The target is a Hyphomicrobiales response regulator consisting of a CheY-like receiver domain and a winged-helix DNA-binding domain, though the sequence may cover only one domain.

Target sequence: MNTMPLNGLHVLVLEDEFLIAMDVEDLCREQGAASVSIVRNFNDLRAFADVRIDAAVLDVMLSGTPTFDFAKELREQNVPFVFATGHADDAQMFSEFSGVEVVGKPFAGPDLIRALEAAIASSRDIRLHSSP

Starting nanobody, numbered sequentially: QVQLQESGGGLVQAGGSLRLSCTASGRISSQYAMGWFRQAPGKDREFVAAIGWSDGITDNAGSVKGRFTISRDNAKNTVYLQMNSLKPEDTAVYYCAAAFGIFIKRPGKIRYWGQGTQVTVSS

Modelled complex:
């Protein structure tokens, strides 16, 4: 069975650096993503209001605004996500996000994909154990 | 915590106009979009209009395009829905909503709802 890690999934990317966003998009598509939606500021989110989201990659800052409130909302909505950041070693910064994958910049492509796979798998396990 | 309070609903003749207001109290994330939904009797809530946080860019449902205008007064923490050329099919309870923009059109994903205000358009 030939199954790519992100096969058929719709990935949301919050990243305001153009070249990094393009690299993440290419990587996700190479791994089977059906779509990649790139958001460079929070106003751009409305452009994807009709798009299904299966997983997200978040920088910790988006055009000068922290993404932590959005990350909390993704958690409330049971949307798996990872952080991709230059601050991956700062345990205090992520203290409210125990168990969330944090990938350091610069990252190797396989590291980001493994983090996304782990986030997706953890979300599926939670839903299975919580369902009657 | 955050409360959204609508006002301005009422009874109006077809072809008339109303302006709805929604004021947020408490701390609402500056990253949220704000918008309006409506629910006619026996129907699901449907998206009407949304406005972006800082850029003022608006998005309207096709059924109200050209007739309804959403606007925002940041100093008053208030959004408005100007409804012109009202039709009987616009009769509904109108709800103010706040959420991150990617969720603003999906009623099941809305973070904050107002209590609703009735708009009735008589023929």
């Amino acid at each position: 069975m030939n199954t790519m890690p992100l096969n058929g999934l719709h990935v949301l990317v919050l990243e305001d650096e153009f070249l990094i966003a393009m690299d993440v998009e290419d990587l996700c598509r190479e791994q089977g993503a059906a779509s990649v939606s790139i958001v460079r500021n929070f106003n751009d989110l409305r452009a994807f209001a009709d798009v299904r989201i299966d997983a997200a990659v978040l920088d910790v800052m988006l055009s000068g605004t922290p993404t932590f409130d959005f990350a909390k909302e993704l958690r409330e909505q049971n949307v798996p996500f990872v952080f991709a950041t230059g601050h991956a070693d700062d345990a205090q910064m992520f203290s409210e996000f125990s168990g969330v994958e944090v990938v350091g910049k610069p990252f190797a492509g396989p590291d980001l994909i493994r983090a996304l796979e782990a986030a997706i798998a953890s979300s599926r396990d939670i839903r299975l154990h919580s369902s009657p | 915590q955050v409360q959204l309070q609508e006002s301005g609903g009422g009874l109006v003749q077809a072809g008339g106009s109303l302006r709805l207001s929604c004021t947020a109290s408490g701390r609402i994330s500056s990253q949220y979009a704000m918008g309006w939904f409506r629910q006619a009797p026996g129907k699901d809530r449907e998206f009407v209009a949304a406005i972006g946080w800082s850029d003022g860019i608006t998005d309207n449902a096709g059924s109200v395009k050209g007739r309804f205008t959403i606007s925002r007064d940041n100093a008053k923490n208030t959004v408005y829905l100007q409804m012109n050329s009202l039709k009987p099919e616009d009769t509904a309870v109108y709800y103010c909503a706040a959420a991150f923009g990617i969720f603003i059109k999906r009623p099941g994903k809305i973070r904050y709802w107002g209590q609703g205000t009735q708009v009735t358009v008589s023929s």

All structures and outcomes here were computed from models of the interface, and none was measured.

## Trial 1: S54->T and R106->Y

Changing the binder's S54->T and R106->Y was predicted to diminish binding greatly relative to the starting design, the first baseline. In CDR2, T54 kept serine's hydrogen bond to target N43. In CDR3, R106 had hydrogen-bonded to the backbone of target loop residues A49 and V51, whereas Y106 bonded to and rested against A49 alone. Arginine's multiple donors may suit exposed backbone better, but neither change was tested separately.

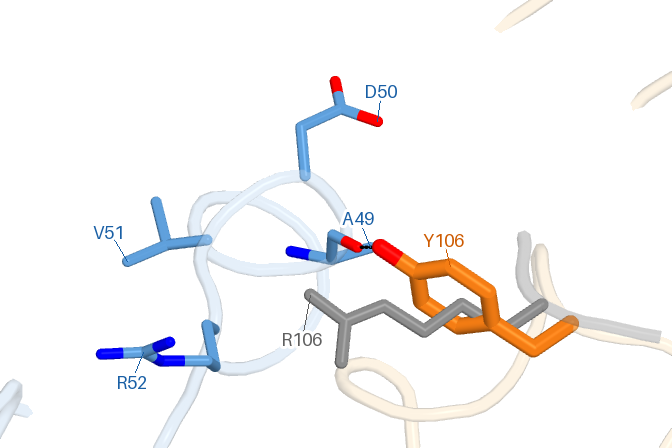
R106->Y beside target A49, D50, V51 and R52, with the old side chain gray, the new one orange and target residues blue. Only one of the repeated predictions is pictured each time, with dashes for its possible hydrogen bonds; the discussion ignores those that don't recur across predictions.

## Trial 2: Q31->N and G101->L

With Q31->N in CDR1 and G101->L in CDR3, the nanobody underperformed the baseline by a wide margin in silico. Q31 had lain against target F42 and T65, while G101 had only grazed L45, R46 and A49. The variant could not be placed reliably on the target. Asparagine has less reach than glutamine, and leucine may have crowded a spot that fitted glycine, so either could have been responsible.

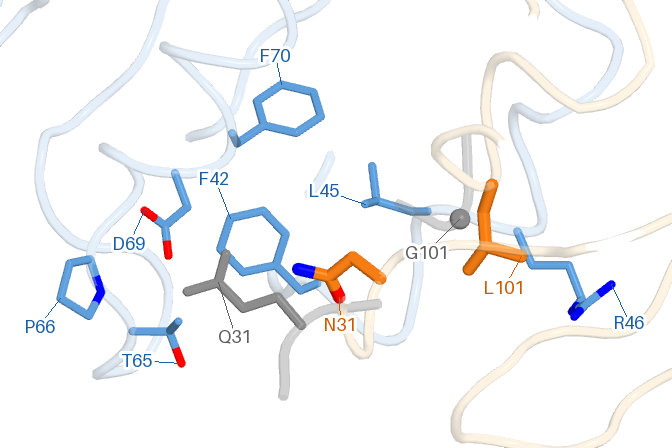
Q31->N and G101->L with target F42, L45, R46, T65, D69 and F70.

## Trial 3: S29->N and K109->T

The pair S29->N and K109->T was predicted to boost binding and became the baseline. In CDR1, S29 had made no consistent contact, while N29 brushed target D69. In CDR3, T109 lost lysine's side-chain hydrogen bond to target Q77 but kept the backbone bond and the packing. Binder R106 also gained a hydrogen bond to the backbone of target D50. These small shifts did not reveal which change helped.

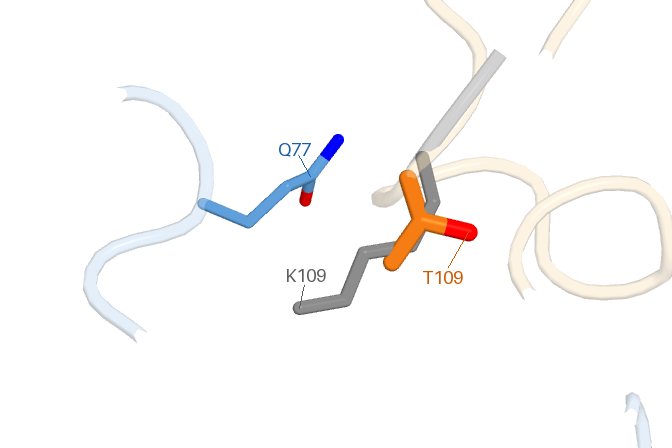
K109->T next to target Q77.

## Trial 4: Q31->M and F103->G

Combining Q31->M with F103->G underperformed the new baseline in silico. M31 touched target F42 and T65, as glutamine had. The CDR3 ring of F103 had covered target E73, L74 and Q77, whereas G103 made a backbone-to-backbone hydrogen bond with F48.

Binder Y32 and I57 gained contacts, but F100, I102 and I104 lost their packing against target L45, F48 and R46, respectively. Removing the ring may have loosened CDR3, although M31 could also have contributed.

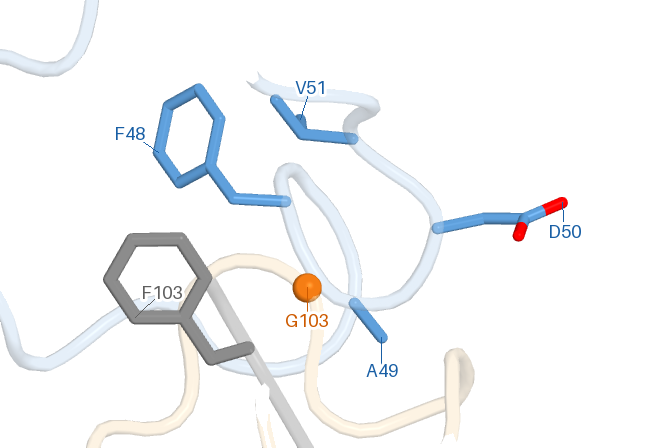
F103->G near target F48, A49, D50 and V51, with the old binder laid onto the new pose.

## Trial 5: F100->L

On its own, F100->L was predicted to diminish binding sharply. This CDR3 phenylalanine had packed against target F42, L45, D69, F70 and E73, bridging two helical stretches. With leucine, no dependable pose emerged. Since leucine is also hydrophobic, the site probably needed the size and flat face of the ring.

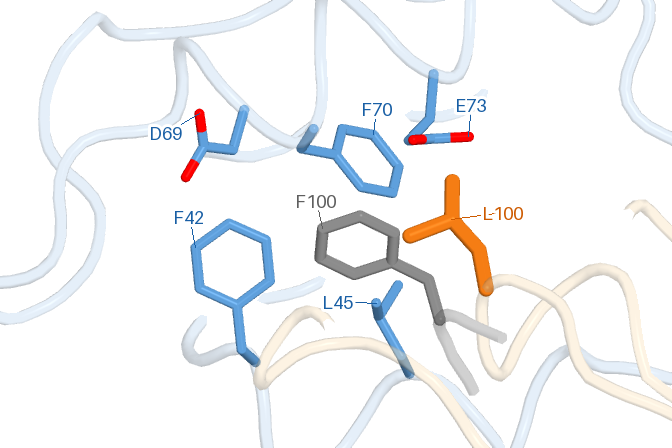
F100->L among target F42, L45, D69, F70 and E73.

## Trial 6: I102->G

The I102->G variant heavily underperformed in silico. I102, in CDR3, had sat among target L12, L45, F48, I53 and F70, a hydrophobic pocket that includes a strand residue, L12. Glycine left the binding pose uncertain, presumably because it emptied the pocket and made the loop more flexible.

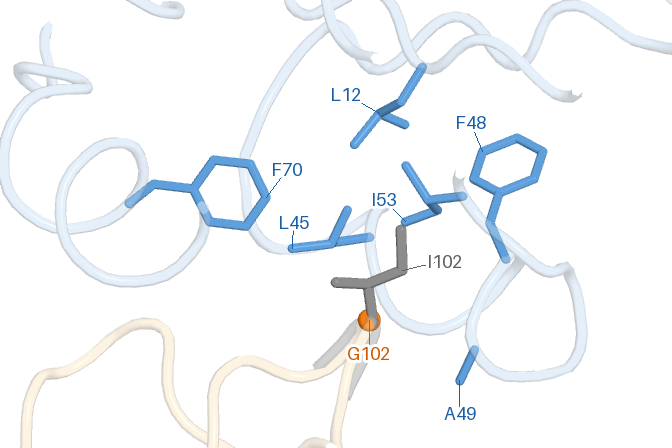
I102->G with target L12, L45, F48, A49, I53 and F70.

## Trial 7: I102->L

I102->L left predicted binding essentially unchanged, and the baseline kept isoleucine. Leucine retained target L45, F48, I53 and F70 but no longer reached L12. A branched hydrocarbon of the same size apparently filled the pocket well enough without that contact.

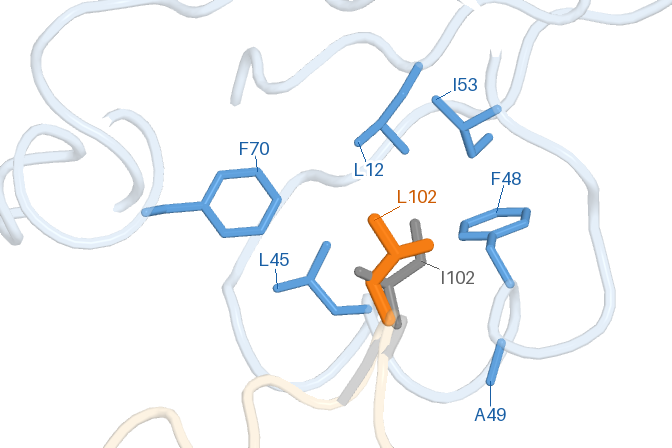
I102->L with target L12, L45, F48, A49, I53 and F70.

## Trial 8: F103->I and I104->R

Together, the CDR3 changes F103->I and I104->R were predicted to diminish binding severely. F103 had rested on target E73, L74 and Q77, and I104 on R46, but the variant had no trustworthy placement. Isoleucine offers a narrower surface than a ring, and R104 might have been repelled by the positive target R46. The pairing left both explanations open.

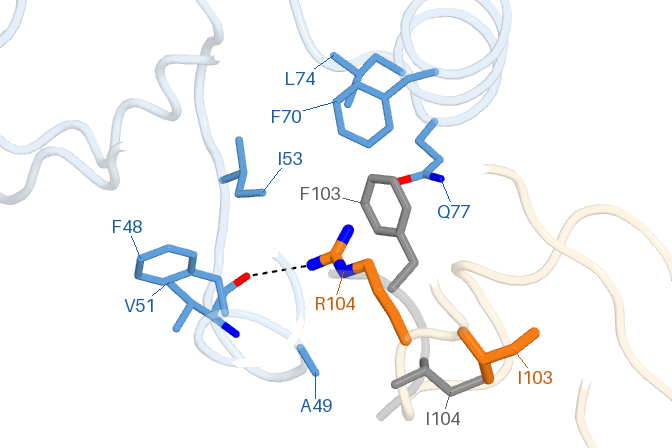
F103->I and I104->R near target F48, A49, V51, I53, F70, L74 and Q77.

## Trial 9: I102->M

I102->M underperformed the baseline in silico. Methionine reached target L12, L45, I53 and F70 but lost F48. Nearby, binder F100 came off target L45, I104 came off R46, and R106 lost its hydrogen bond to the D50 backbone. Compared with isoleucine and leucine, the long, unbranched chain seemed to seat the surrounding loop less well.

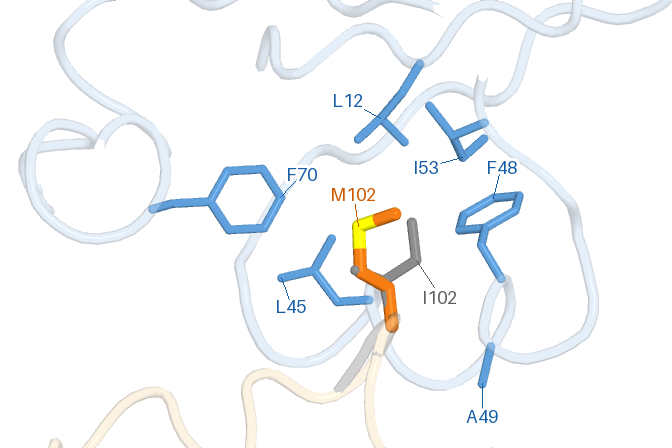
I102->M with target L12, L45, F48, A49, I53 and F70.

## Trial 10: D55->S and F100->V

A design carrying D55->S and F100->V underperformed markedly in silico. In the baseline, CDR2 residue D55 had touched target N43 and formed a salt bridge with R46, while F100 had covered the patch around F42 and F70. The variant yielded no reliable pose. Given the leucine result at position 100, the still smaller valine may have been enough to cause this, so the cost of losing the D55 charge remained unknown.

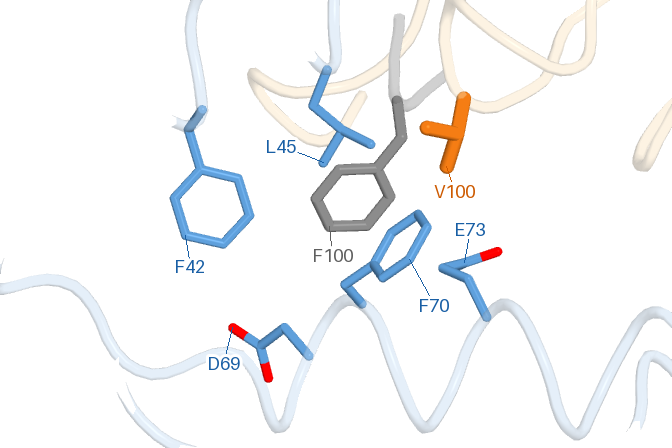
F100->V among target F42, L45, D69, F70 and E73.

## Trial 11: I57->S

The CDR2 change I57->S outperformed the baseline in silico and was carried forward. I57 had made only glancing contact with target R46, whereas S57 hydrogen-bonded to it through both backbone and side chain. Binder D59 now packed against R46 and formed a salt bridge with it, while D55 lost its own. A small hydroxyl side chain probably suited the arginine better than a bulky hydrocarbon and may have opened the way for D59.

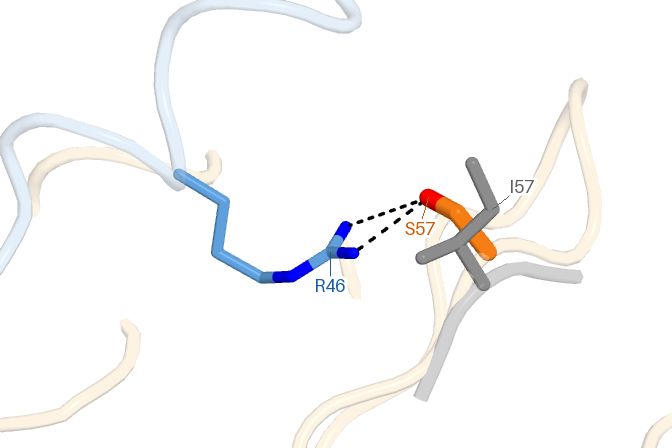
I57->S beside target R46.

## Trial 12: I102->E

I102->E was predicted to diminish binding drastically against the updated baseline. Isoleucine's contacts with target L12, L45, F48, I53 and F70 gave way to an uncertain pose. Burying a carboxylate among nonpolar residues strips away its water without supplying a partner, which likely explains the loss.

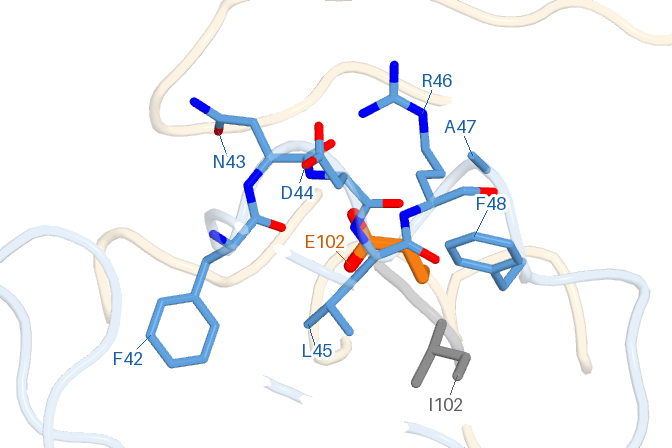
I102->E near target F42, L45, R46 and F48, with the variant laid onto the earlier design's pose.

## Trial 13: F100->I and F103->L

With F100->I and F103->L, the binder underperformed substantially in silico. The two rings had covered adjoining target surfaces, from F42 and L45 across to L74 and Q77, and both had touched E73. Without them, the model found no convincing arrangement. This fitted a need for a ring at position 100 but said little about L103 alone.

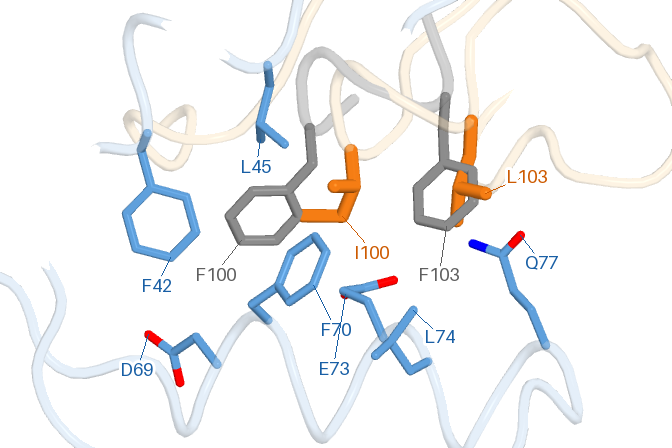
F100->I and F103->L with target F42, L45, D69, F70, E73, L74 and Q77.

## Trial 14: F103->H and R111->K

The CDR3 pair F103->H and R111->K was predicted to diminish binding considerably. H103 hydrogen-bonded to and packed against target Q77 but lost phenylalanine's contacts with E73 and L74. R111 had formed a salt bridge with target E73 and touched E76, and K111 reversed those roles. Binder Y32 gained a hydrogen bond to E73. The new polar contacts apparently did not repay the lost nonpolar packing or the shifted salt bridge, whose effects could not be separated.

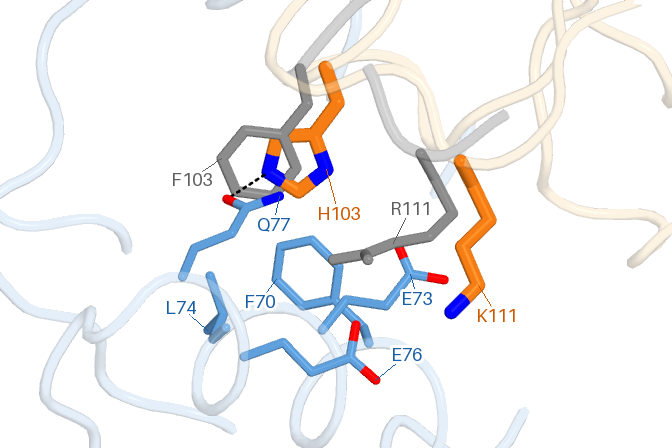
F103->H and R111->K with target F70, E73, L74, E76 and Q77.

## Trial 15: G101->D

G101->D underperformed the baseline by a large margin in silico. Where glycine had skimmed target L45, R46 and A49, aspartate packed against R46, formed a salt bridge with it and hydrogen-bonded to its backbone. However, binder D59 lost its packing and salt bridge with R46, and S54 lost its hydrogen bond to target N43. Together with the earlier leucine variant, this suggested that a side chain here disturbs the surrounding fit, even when its own contacts look attractive.

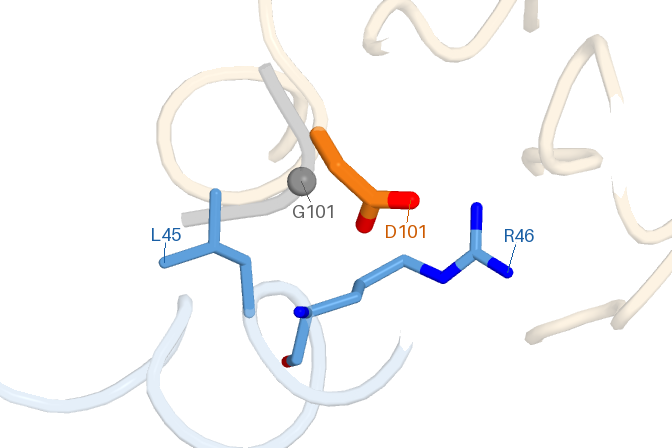
G101->D beside target L45 and R46.

## The resulting design

The best design came from trial 11 and carried S29->N, I57->S and K109->T. It far outperformed the starting nanobody in silico, and its interface was modelled with confidence, with N29 now hydrogen-bonded to target D69.

Final sequence: QVQLQESGGGLVQAGGSLRLSCTASGRINSQYAMGWFRQAPGKDREFVAAIGWSDGSTDNAGSVKGRFTISRDNAKNTVYLQMNSLKPEDTAVYYCAAAFGIFIKRPGTIRYWGQGTQVTVSS

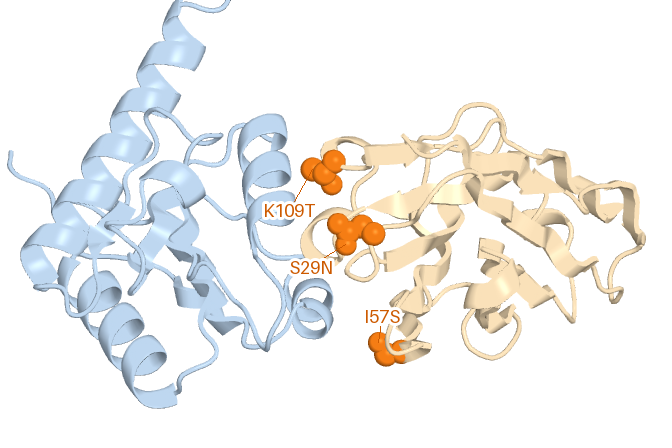
The whole final complex, with the target pale blue, the binder pale orange and side chains that differ from the start as orange spheres.

## What this target wants from a binder

The predictions favor an interface centered on CDR3. Binder position 100 did best with phenylalanine against target F42, L45 and F70, and position 102 with isoleucine or leucine in the pocket lined by L45, F48, I53 and F70. Between them, glycine was preferred at 101. Phenylalanine at 103, over target E73, L74 and Q77, also looks worth keeping, though it was only replaced alongside other changes.

Around this core, the models favor polar partners, most clearly a small hydroxyl at binder position 57, which joined D59 in engaging target R46. N29 with T109 was favored as a pair. Weaker evidence supports keeping R106 against the target's loop backbone and R111 against E73.

The predictions argue against smaller aliphatic residues at 100, against glycine, methionine or an acid at 102, and against adding a salt bridge at 101 at the expense of the CDR2 contacts.